Designing a minibinder against TsaE

The surface this binder covers on TsaE, a tRNA threonylcarbamoyladenosine biosynthesis protein from a Rhodospirillaceae bacterium, centres on a glycine-rich loop and the helix that follows it. Nearby lie two strands joined by a short turn, and the start of a helix close to the amino terminus.

Target sequence: MNALLDLSLPNLKATRKLADTLAPLLHPGDVVTLEGCIGTGKTTFIRALLETLGCIEEVPSPTFNLLHTYELGSVTFWHFDLFRIERLSDVYELGVEDALENGICLIEWPKIMATILPTKRLELEFFYQEDCSRKVLLRCDGAWKQRLHKVGIHLNE

Starting minibinder, 89 residues: GKRREVSREEVIQLLGFFMEEFEVDKEDLTPEQLKVVEDAAREFLATGERAPDKFLDFLKESPRFKEAFRDDLPEILKEMEEIKRKYGQ

In silico complex, binder last:
Amino acid sequence: MNALLDLSLPNLKATRKLADTLAPLLHPGDVVTLEGCIGTGKTTFIRALLETLGCIEEVPSPTFNLLHTYELGSVTFWHFDLFRIERLSDVYELGVEDALENGICLIEWPKIMATILPTKRLELEFFYQEDCSRKVLLRCDGAWKQRLHKVGIHLNE
Amino acid sequence: GKRREVSREEVIQLLGFFMEEFEVDKEDLTPEQLKVVEDAAREFLATGERAPDKFLDFLKESPRFKEAFRDDLPEILKEMEEIKRKYGQ
């Protein structure tokens, strides 16, 4: 993980546009991790991402649900929220091994499973600013850097 | 209950949550409307009580916000505190 970009998101429309831009880059086997407090646009991003990929279901708040799966075309999306998980064994009981092998994982608050996260992942960290704008920090490896470059997102090393 | 001290960072964070839940940005609000929402966030953080009447009047034109706001605030405050404890945000 040696590529980094600090991207300004001046409004929620920009957050949704980022999701629209990233959605077509996702392939089976991909892992995207997400962190950010309430109000930072993380939920808006996830909803927009899934909507762009064809999800017509309402995307629920992740507050009490640890895992949602979405069948979008021939691909399974595994949406984890691990905020309340305190033991790695509980992550395994949710079926994370199957998820990592058989679809695309969107993992909120990934810290508890850090030791089993693939090196080849995209990390997003969302922030809300005093001026009511938002910011996202992107981190990834070289393979993801090349994908992002193709859509005009250029990370620094 | 007793009023508690409320930091500007807490107000801004709860304001960010309201804006995200309402799907509005700062430029969609007049300065007066923004202040009503900010004052409501400050009052909720300080007292844990229901929103002022002006804030409820602001919300009445968006039905989906009434239910979420009325029921979610205590859980939102707990979530904010847990995030600070676990991640220092």

All structures and outcomes here come from computer modelling, so they are plausible predictions that no experiment has checked.

The binder lays its first helix across this surface, with Arg8 pairing with target Glu130 and Glu20 reaching the end of the glycine-rich loop. Binder Asp25, in the loop after helix 1, meets target Asn11 and Leu12, while helix 5 lies against target Ile38 and Phe83. Each round mutates the best design so far, called the template.

Round 1 combines Glu20Arg in helix 1 with Lys86Ile in helix 5, and gives a far poorer predicted binder. In the template, Glu20 hydrogen-bonds to the backbone of target Gly41 and Thr44 and to the Thr44 side chain, while Lys86 bonds to the backbone of target Phe83. The variant cannot be placed reliably. Backbone NH groups at the start of a helix suit a carboxylate much better than an arginine, so position 20 is the likelier cause, though the mutations are not separated.

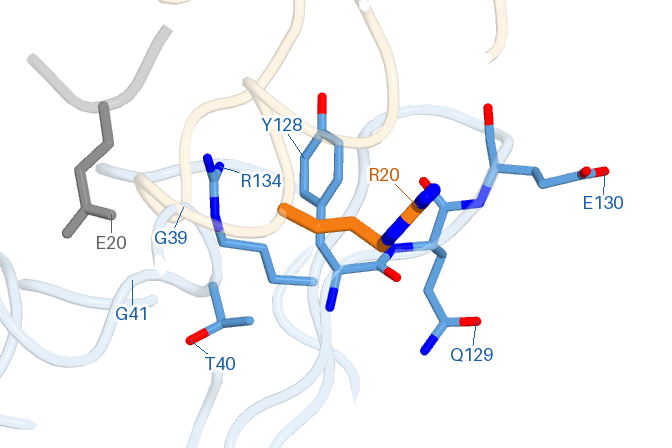
Glu20Arg laid onto the template's pose, with the old side chain gray, the new one orange, and target residues including Gly39, Thr40 and Gly41 blue. Only one of the repeated predictions is pictured each time, with dashes for its possible hydrogen bonds; the discussion ignores those that don't recur across predictions.

In round 2, Gly16Met in helix 1 is predicted to stabilize the complex. Glycine offers only a backbone hydrogen bond to target Arg134, whereas methionine nestles among target Gly39, Tyr128, Cys132 and Arg134, probably filling an empty space with nonpolar surface. The binder also shifts: its Met19, Glu20 and Pro52 gain contacts with target Cys132, Gly39 and Ile38 respectively, and helix 5 loses some contact with target Ile38 and Phe83. Met16 joins the template.

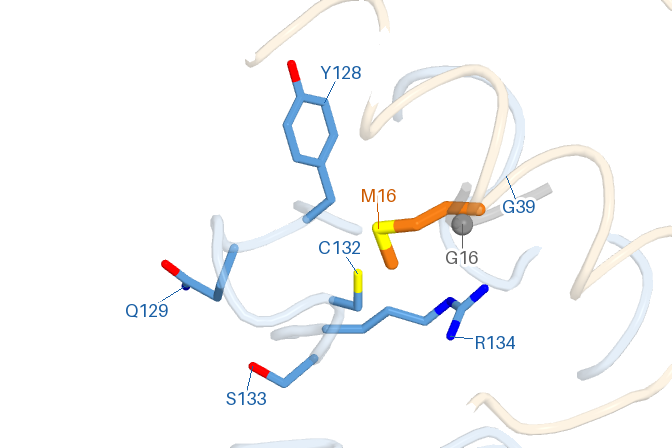
Gly16Met with target Gly39, Tyr128, Cys132 and Arg134.

Round 3 pairs Phe17Tyr in helix 1 with Glu23Arg in the following loop, and is predicted to destabilize the complex greatly. Beforehand, Phe17 rests against target Ile38, and Glu23 grazes target Leu12 and Arg47; afterwards, no dependable arrangement emerges. The new arginine may be repelled by Arg47, or the tyrosine hydroxyl may be hard to accommodate. Neither mutation is kept.

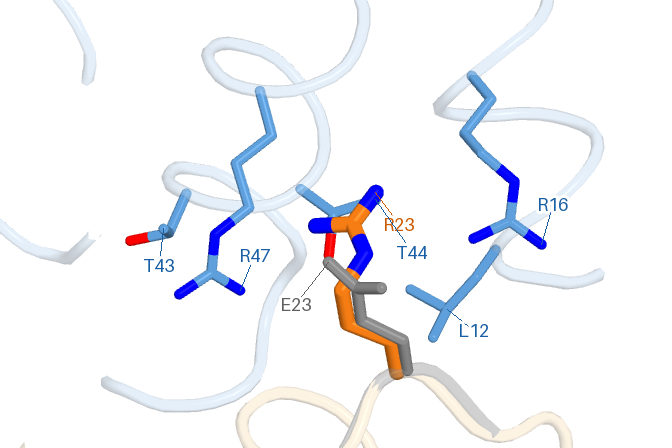
Glu23Arg overlaid on the template's pose, near target Leu12, Arg16 and Arg47.

Asp25Lys, in the same loop, makes a much poorer predicted binder in round 4. Aspartate fits against target Asn11 and Leu12 and accepts a hydrogen bond from the Leu12 backbone, again at the start of a helix. The lysine side chain cannot accept that bond, which may be why the variant's position is uncertain.

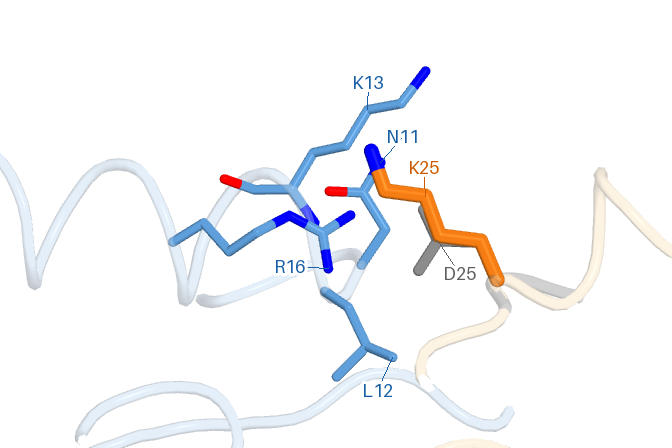
Asp25Lys superimposed on the template's pose, with target Asn11, Leu12, Lys13 and Arg16.

Round 5 tries Asp25Glu, which is predicted to destabilize the complex. Glutamate preserves the contacts with target Asn11 and Leu12, including the hydrogen bond, and even adds a salt bridge to target Arg16. The contacts therefore do not explain the loss, although the longer, more flexible side chain may be costlier to hold in place. The template retains Asp25.

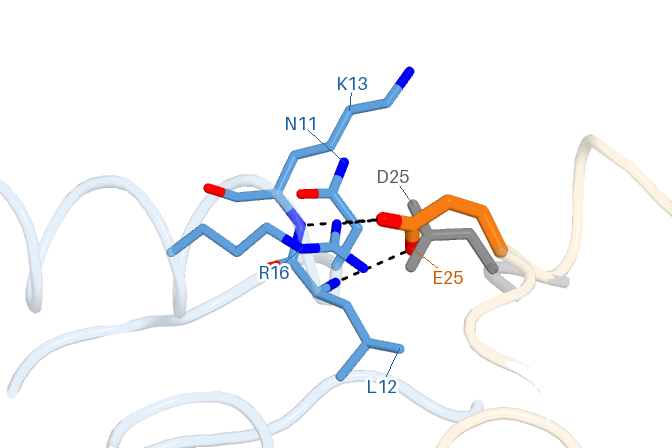
Asp25Glu beside target Asn11, Leu12 and Arg16.

In round 6, Glu9Arg in helix 1 yields a better predicted binder. The glutamate sits close to another negative charge, target Glu130. Arginine instead lies along target Tyr128 and hydrogen-bonds to it through the binder backbone. Relief of repulsion and the added contact probably both help, and binder Glu82 also ceases to lie near the like-charged target Glu58. Arg9 is carried forward.

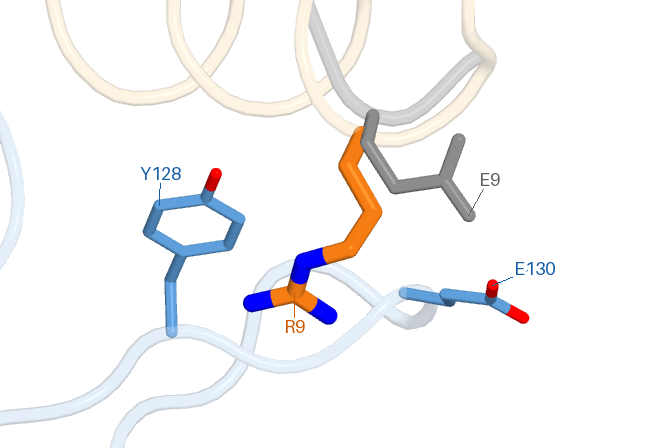
Glu9Arg with target Tyr128 and Glu130.

Round 7 introduces Glu20His, and the predicted destabilization is large. The template's glutamate touches target Gly39 and hydrogen-bonds to target Gly41 and Thr44, while the histidine variant has no trustworthy placement. This single mutation suggests that the site needs a negatively charged hydrogen-bond acceptor, a role that neither histidine nor the arginine of round 1 can fill.

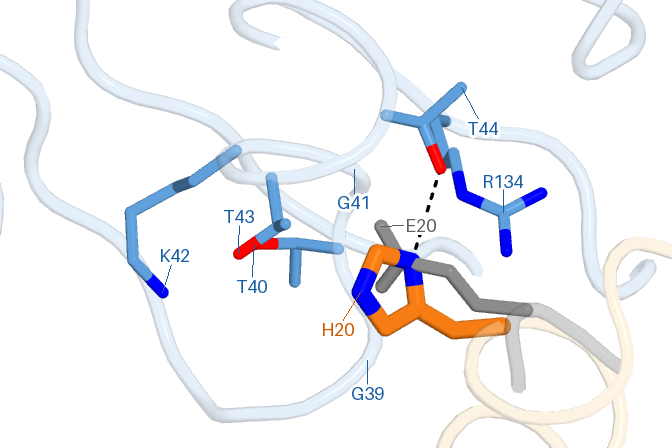
Glu20His beside the target stretch from Gly39 to Thr44.

Arg8Asn, in helix 1, leaves predicted stability essentially unchanged in round 8. The salt bridge to target Glu130 disappears and asparagine finds no lasting partner, while binder Tyr87 gains contact with target Ile38. Either the bridge is worth little, as is common near solvent, or the new contact offsets it. The template keeps Arg8.

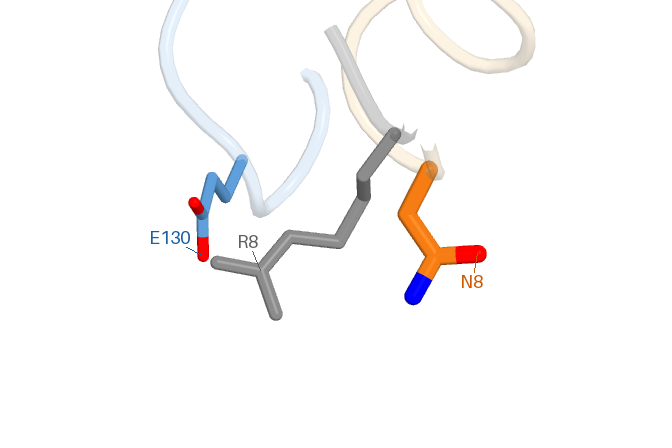
Arg8Asn and target Glu130.

Round 9 makes the loop mutation Glu23Leu, producing a far poorer predicted binder. In the current template Glu23 forms a salt bridge with target Arg47; with leucine, the binder's location becomes unclear. Removing the acid from beside a positive target residue is a plausible cause, and one that would also fit round 3.

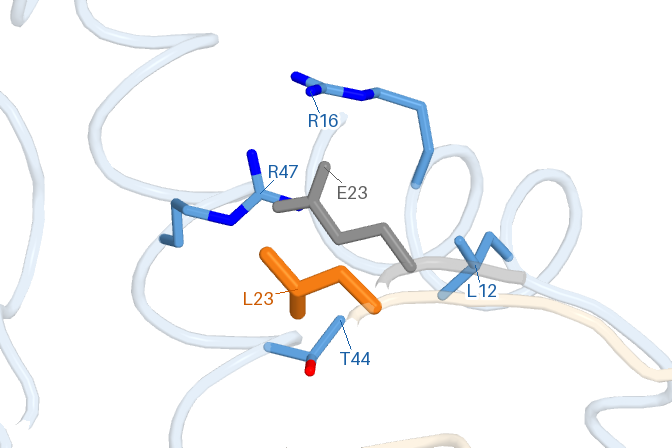
Glu23Leu among target Leu12, Arg16, Thr44 and Arg47.

Round 10 joins Phe17Ala in helix 1 to Lys86Arg in helix 5, with no appreciable change in predicted binding. Alanine only brushes target Ile38 and Gly39, where phenylalanine leaned on Ile38. Position 86 trades a faint contact with target Thr43 for faint ones with target Val59 and Ser61. Unless the two effects cancel, the ring at position 17 seems dispensable. The template stays as it is.

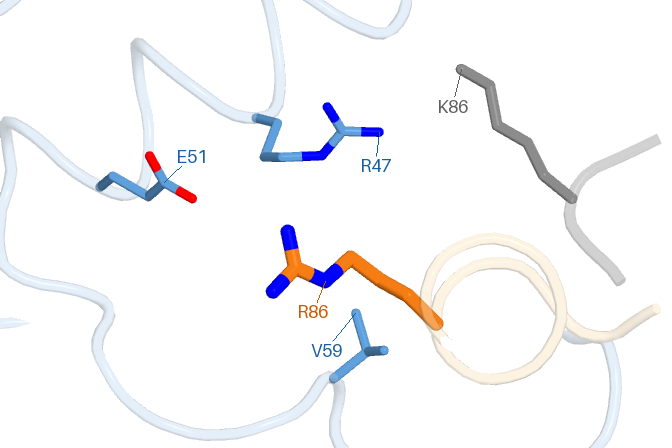
Lys86Arg near target Arg47, Glu51 and Val59, with the old binder laid onto the new pose.

In round 11, Leu14Trp in helix 1 and Glu79Arg in helix 5 are together predicted to stabilize the complex. Neither old residue has a persistent target contact in the template. The larger tryptophan reaches target Ile38, while Arg79 lands near target Arg47, a like charge. Binder Met16 exchanges its contact with target Gly39 for one with Ser133 and a backbone hydrogen bond to Arg134, and binder Glu20 gains a bond to the backbone of target Lys42. The added nonpolar contact is the easier benefit to rationalize, but neither mutation is tested alone. Both enter the template.

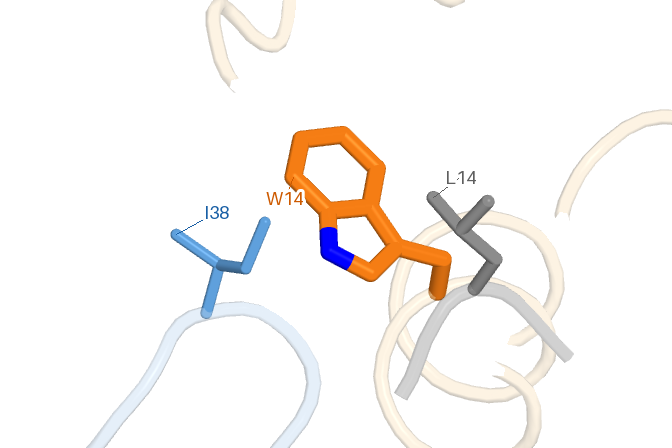
Leu14Trp and target Ile38.

Round 12 tests Asp25Tyr, a much poorer predicted binder. The aspartate's fit against target Asn11 and Leu12 gives way to a complex that cannot be modelled with confidence. A bulky, neutral ring is presumably no substitute for a small carboxylate at the Leu12 backbone.

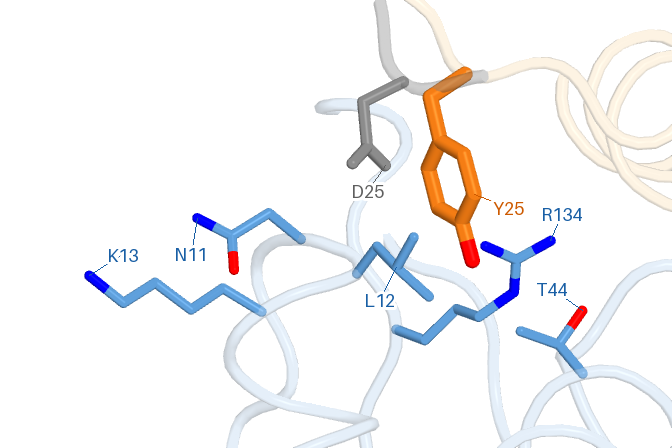
Asp25Tyr with target Asn11, Leu12 and Lys13.

Gln13Glu in helix 1 and Asp25Thr in the loop, combined in round 13, are predicted to destabilize the complex severely. In the template, Gln13 touches target Tyr128 and Asp25 bonds to target Leu12; the variant's contacts cannot be assigned. Threonine may be too short to make the aspartate's bond, and a new charge at position 13 may also be unfavorable, but their shares are unknown.

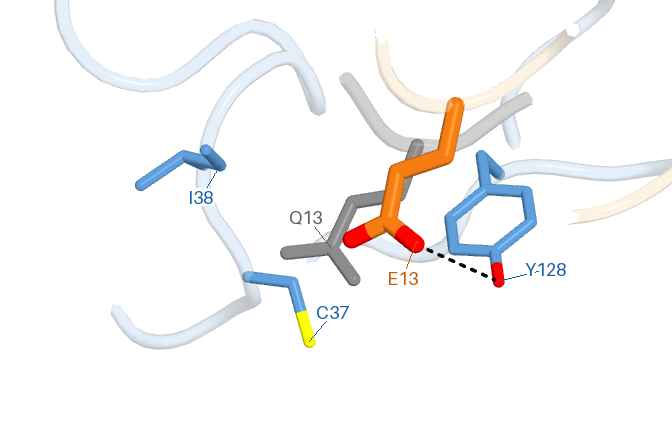
Gln13Glu near target Cys37, Ile38 and Tyr128.

With Asp25Leu, round 14 gives a far poorer predicted binder. Leucine branches much as aspartate does, yet its side chain cannot hydrogen-bond to the backbone of target Leu12, and no convincing binding mode appears. Shape alone seems insufficient, and Asp25 remains.

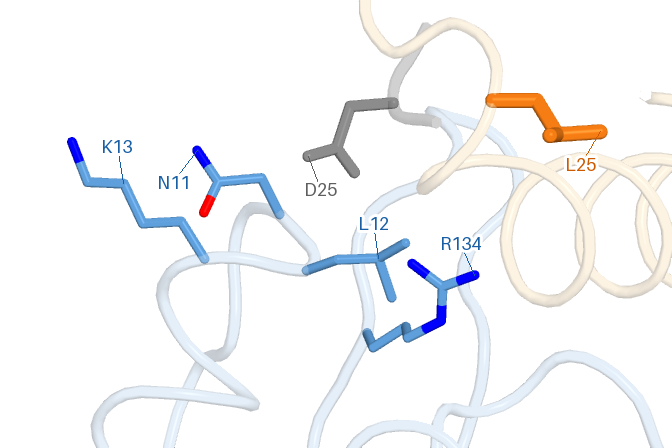
Asp25Leu placed on the template's pose, beside target Asn11, Leu12 and Lys13.

In round 15, Lys86Tyr in helix 5 is predicted to stabilize the complex. In this template, lysine hydrogen-bonds to target Thr43 and forms a salt bridge with target Asp81, whereas tyrosine makes no consistent contact. Elsewhere, binder Gln13 gains a hydrogen bond to the backbone of target Ile38, and Met16 regains target Gly39. Binder Glu20 loses its contacts with target Gly39 and Lys42, and Glu23 its bridge to target Arg47. These exchanges do not clearly explain the gain, which may be indirect. Tyr86 is adopted.

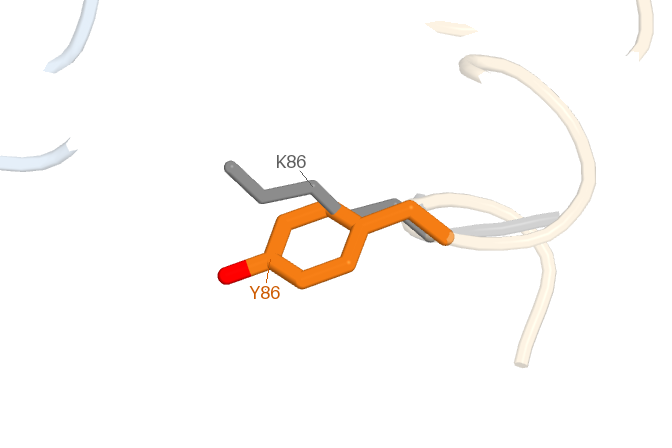
Lys86Tyr with the old binder laid onto the new pose and no target residue close enough to draw.

Round 16 makes Met16Gln in helix 1, which is predicted to destabilize the complex sharply. Glutamine still touches target Gly39, Cys132 and Arg134, and adds hydrogen bonds to Arg134 and the backbone of target Gln129 and Ser133. However, it loses methionine's packing against target Tyr128 and Ser133. Binder Arg9 also loses its backbone bond to Tyr128 and Glu20 its packing against target Thr44, although Ile12 picks up target Cys132. The new hydrogen bonds probably fail to repay the cost of stripping water from an amide and giving up nonpolar contact. Met16 stays.

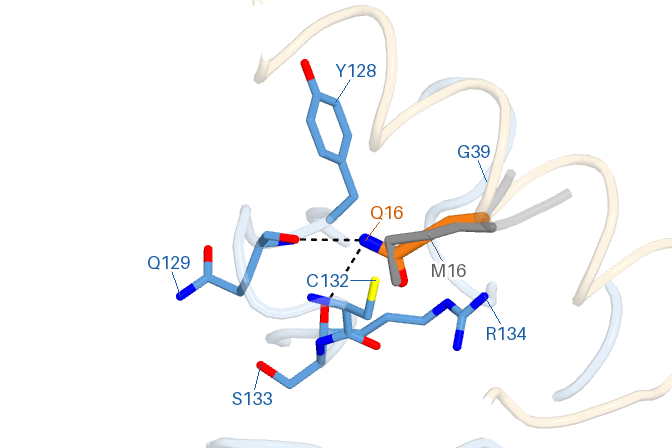
Met16Gln with target Gly39, Tyr128, Gln129, Cys132, Ser133 and Arg134.

The best design overall is the template from round 15, carrying Glu9Arg, Leu14Trp, Gly16Met, Glu79Arg and Lys86Tyr. It is a far better predicted binder than the starting design, and its interface is modelled with confidence.

Final sequence: GKRREVSRREVIQWLMFFMEEFEVDKEDLTPEQLKVVEDAAREFLATGERAPDKFLDFLKESPRFKEAFRDDLPEILKRMEEIKRYYGQ

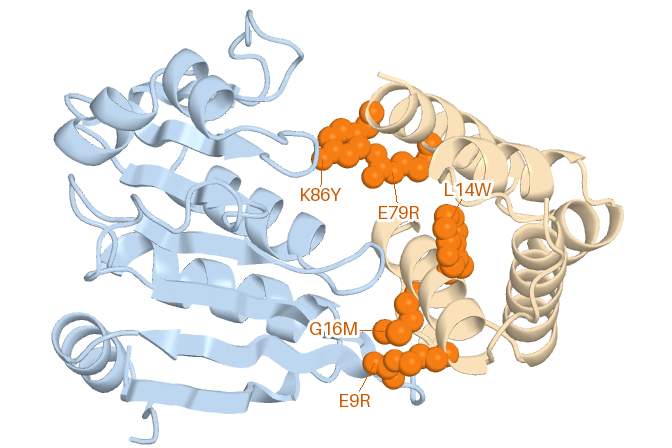
The final complex, with the target pale blue, the binder pale orange, and side chains that differ from the start as orange spheres.

Against this target, the predictions favor an interface carried by helix 1 and the loop after it. Two binder acids meet the starts of target helices: Glu20 at Gly41, Thr43 and Thr44, and Asp25 at Leu12. Position 16 favors methionine against target Tyr128 and Cys132, and position 9 favors arginine over an acid near target Glu130. Glu23 is worth retaining, although its salt bridge comes and goes. Trp14 against target Ile38 is supported only in company with Arg79, and Tyr86 is favored without a steady contact, while Arg8 and Phe17 appear more tolerant of change. The predictions argue against replacing Glu20, putting leucine at position 23 or a polar amide at position 16, and altering Asp25 even to glutamate, despite the extra polar bonds that some of these substitutions offer.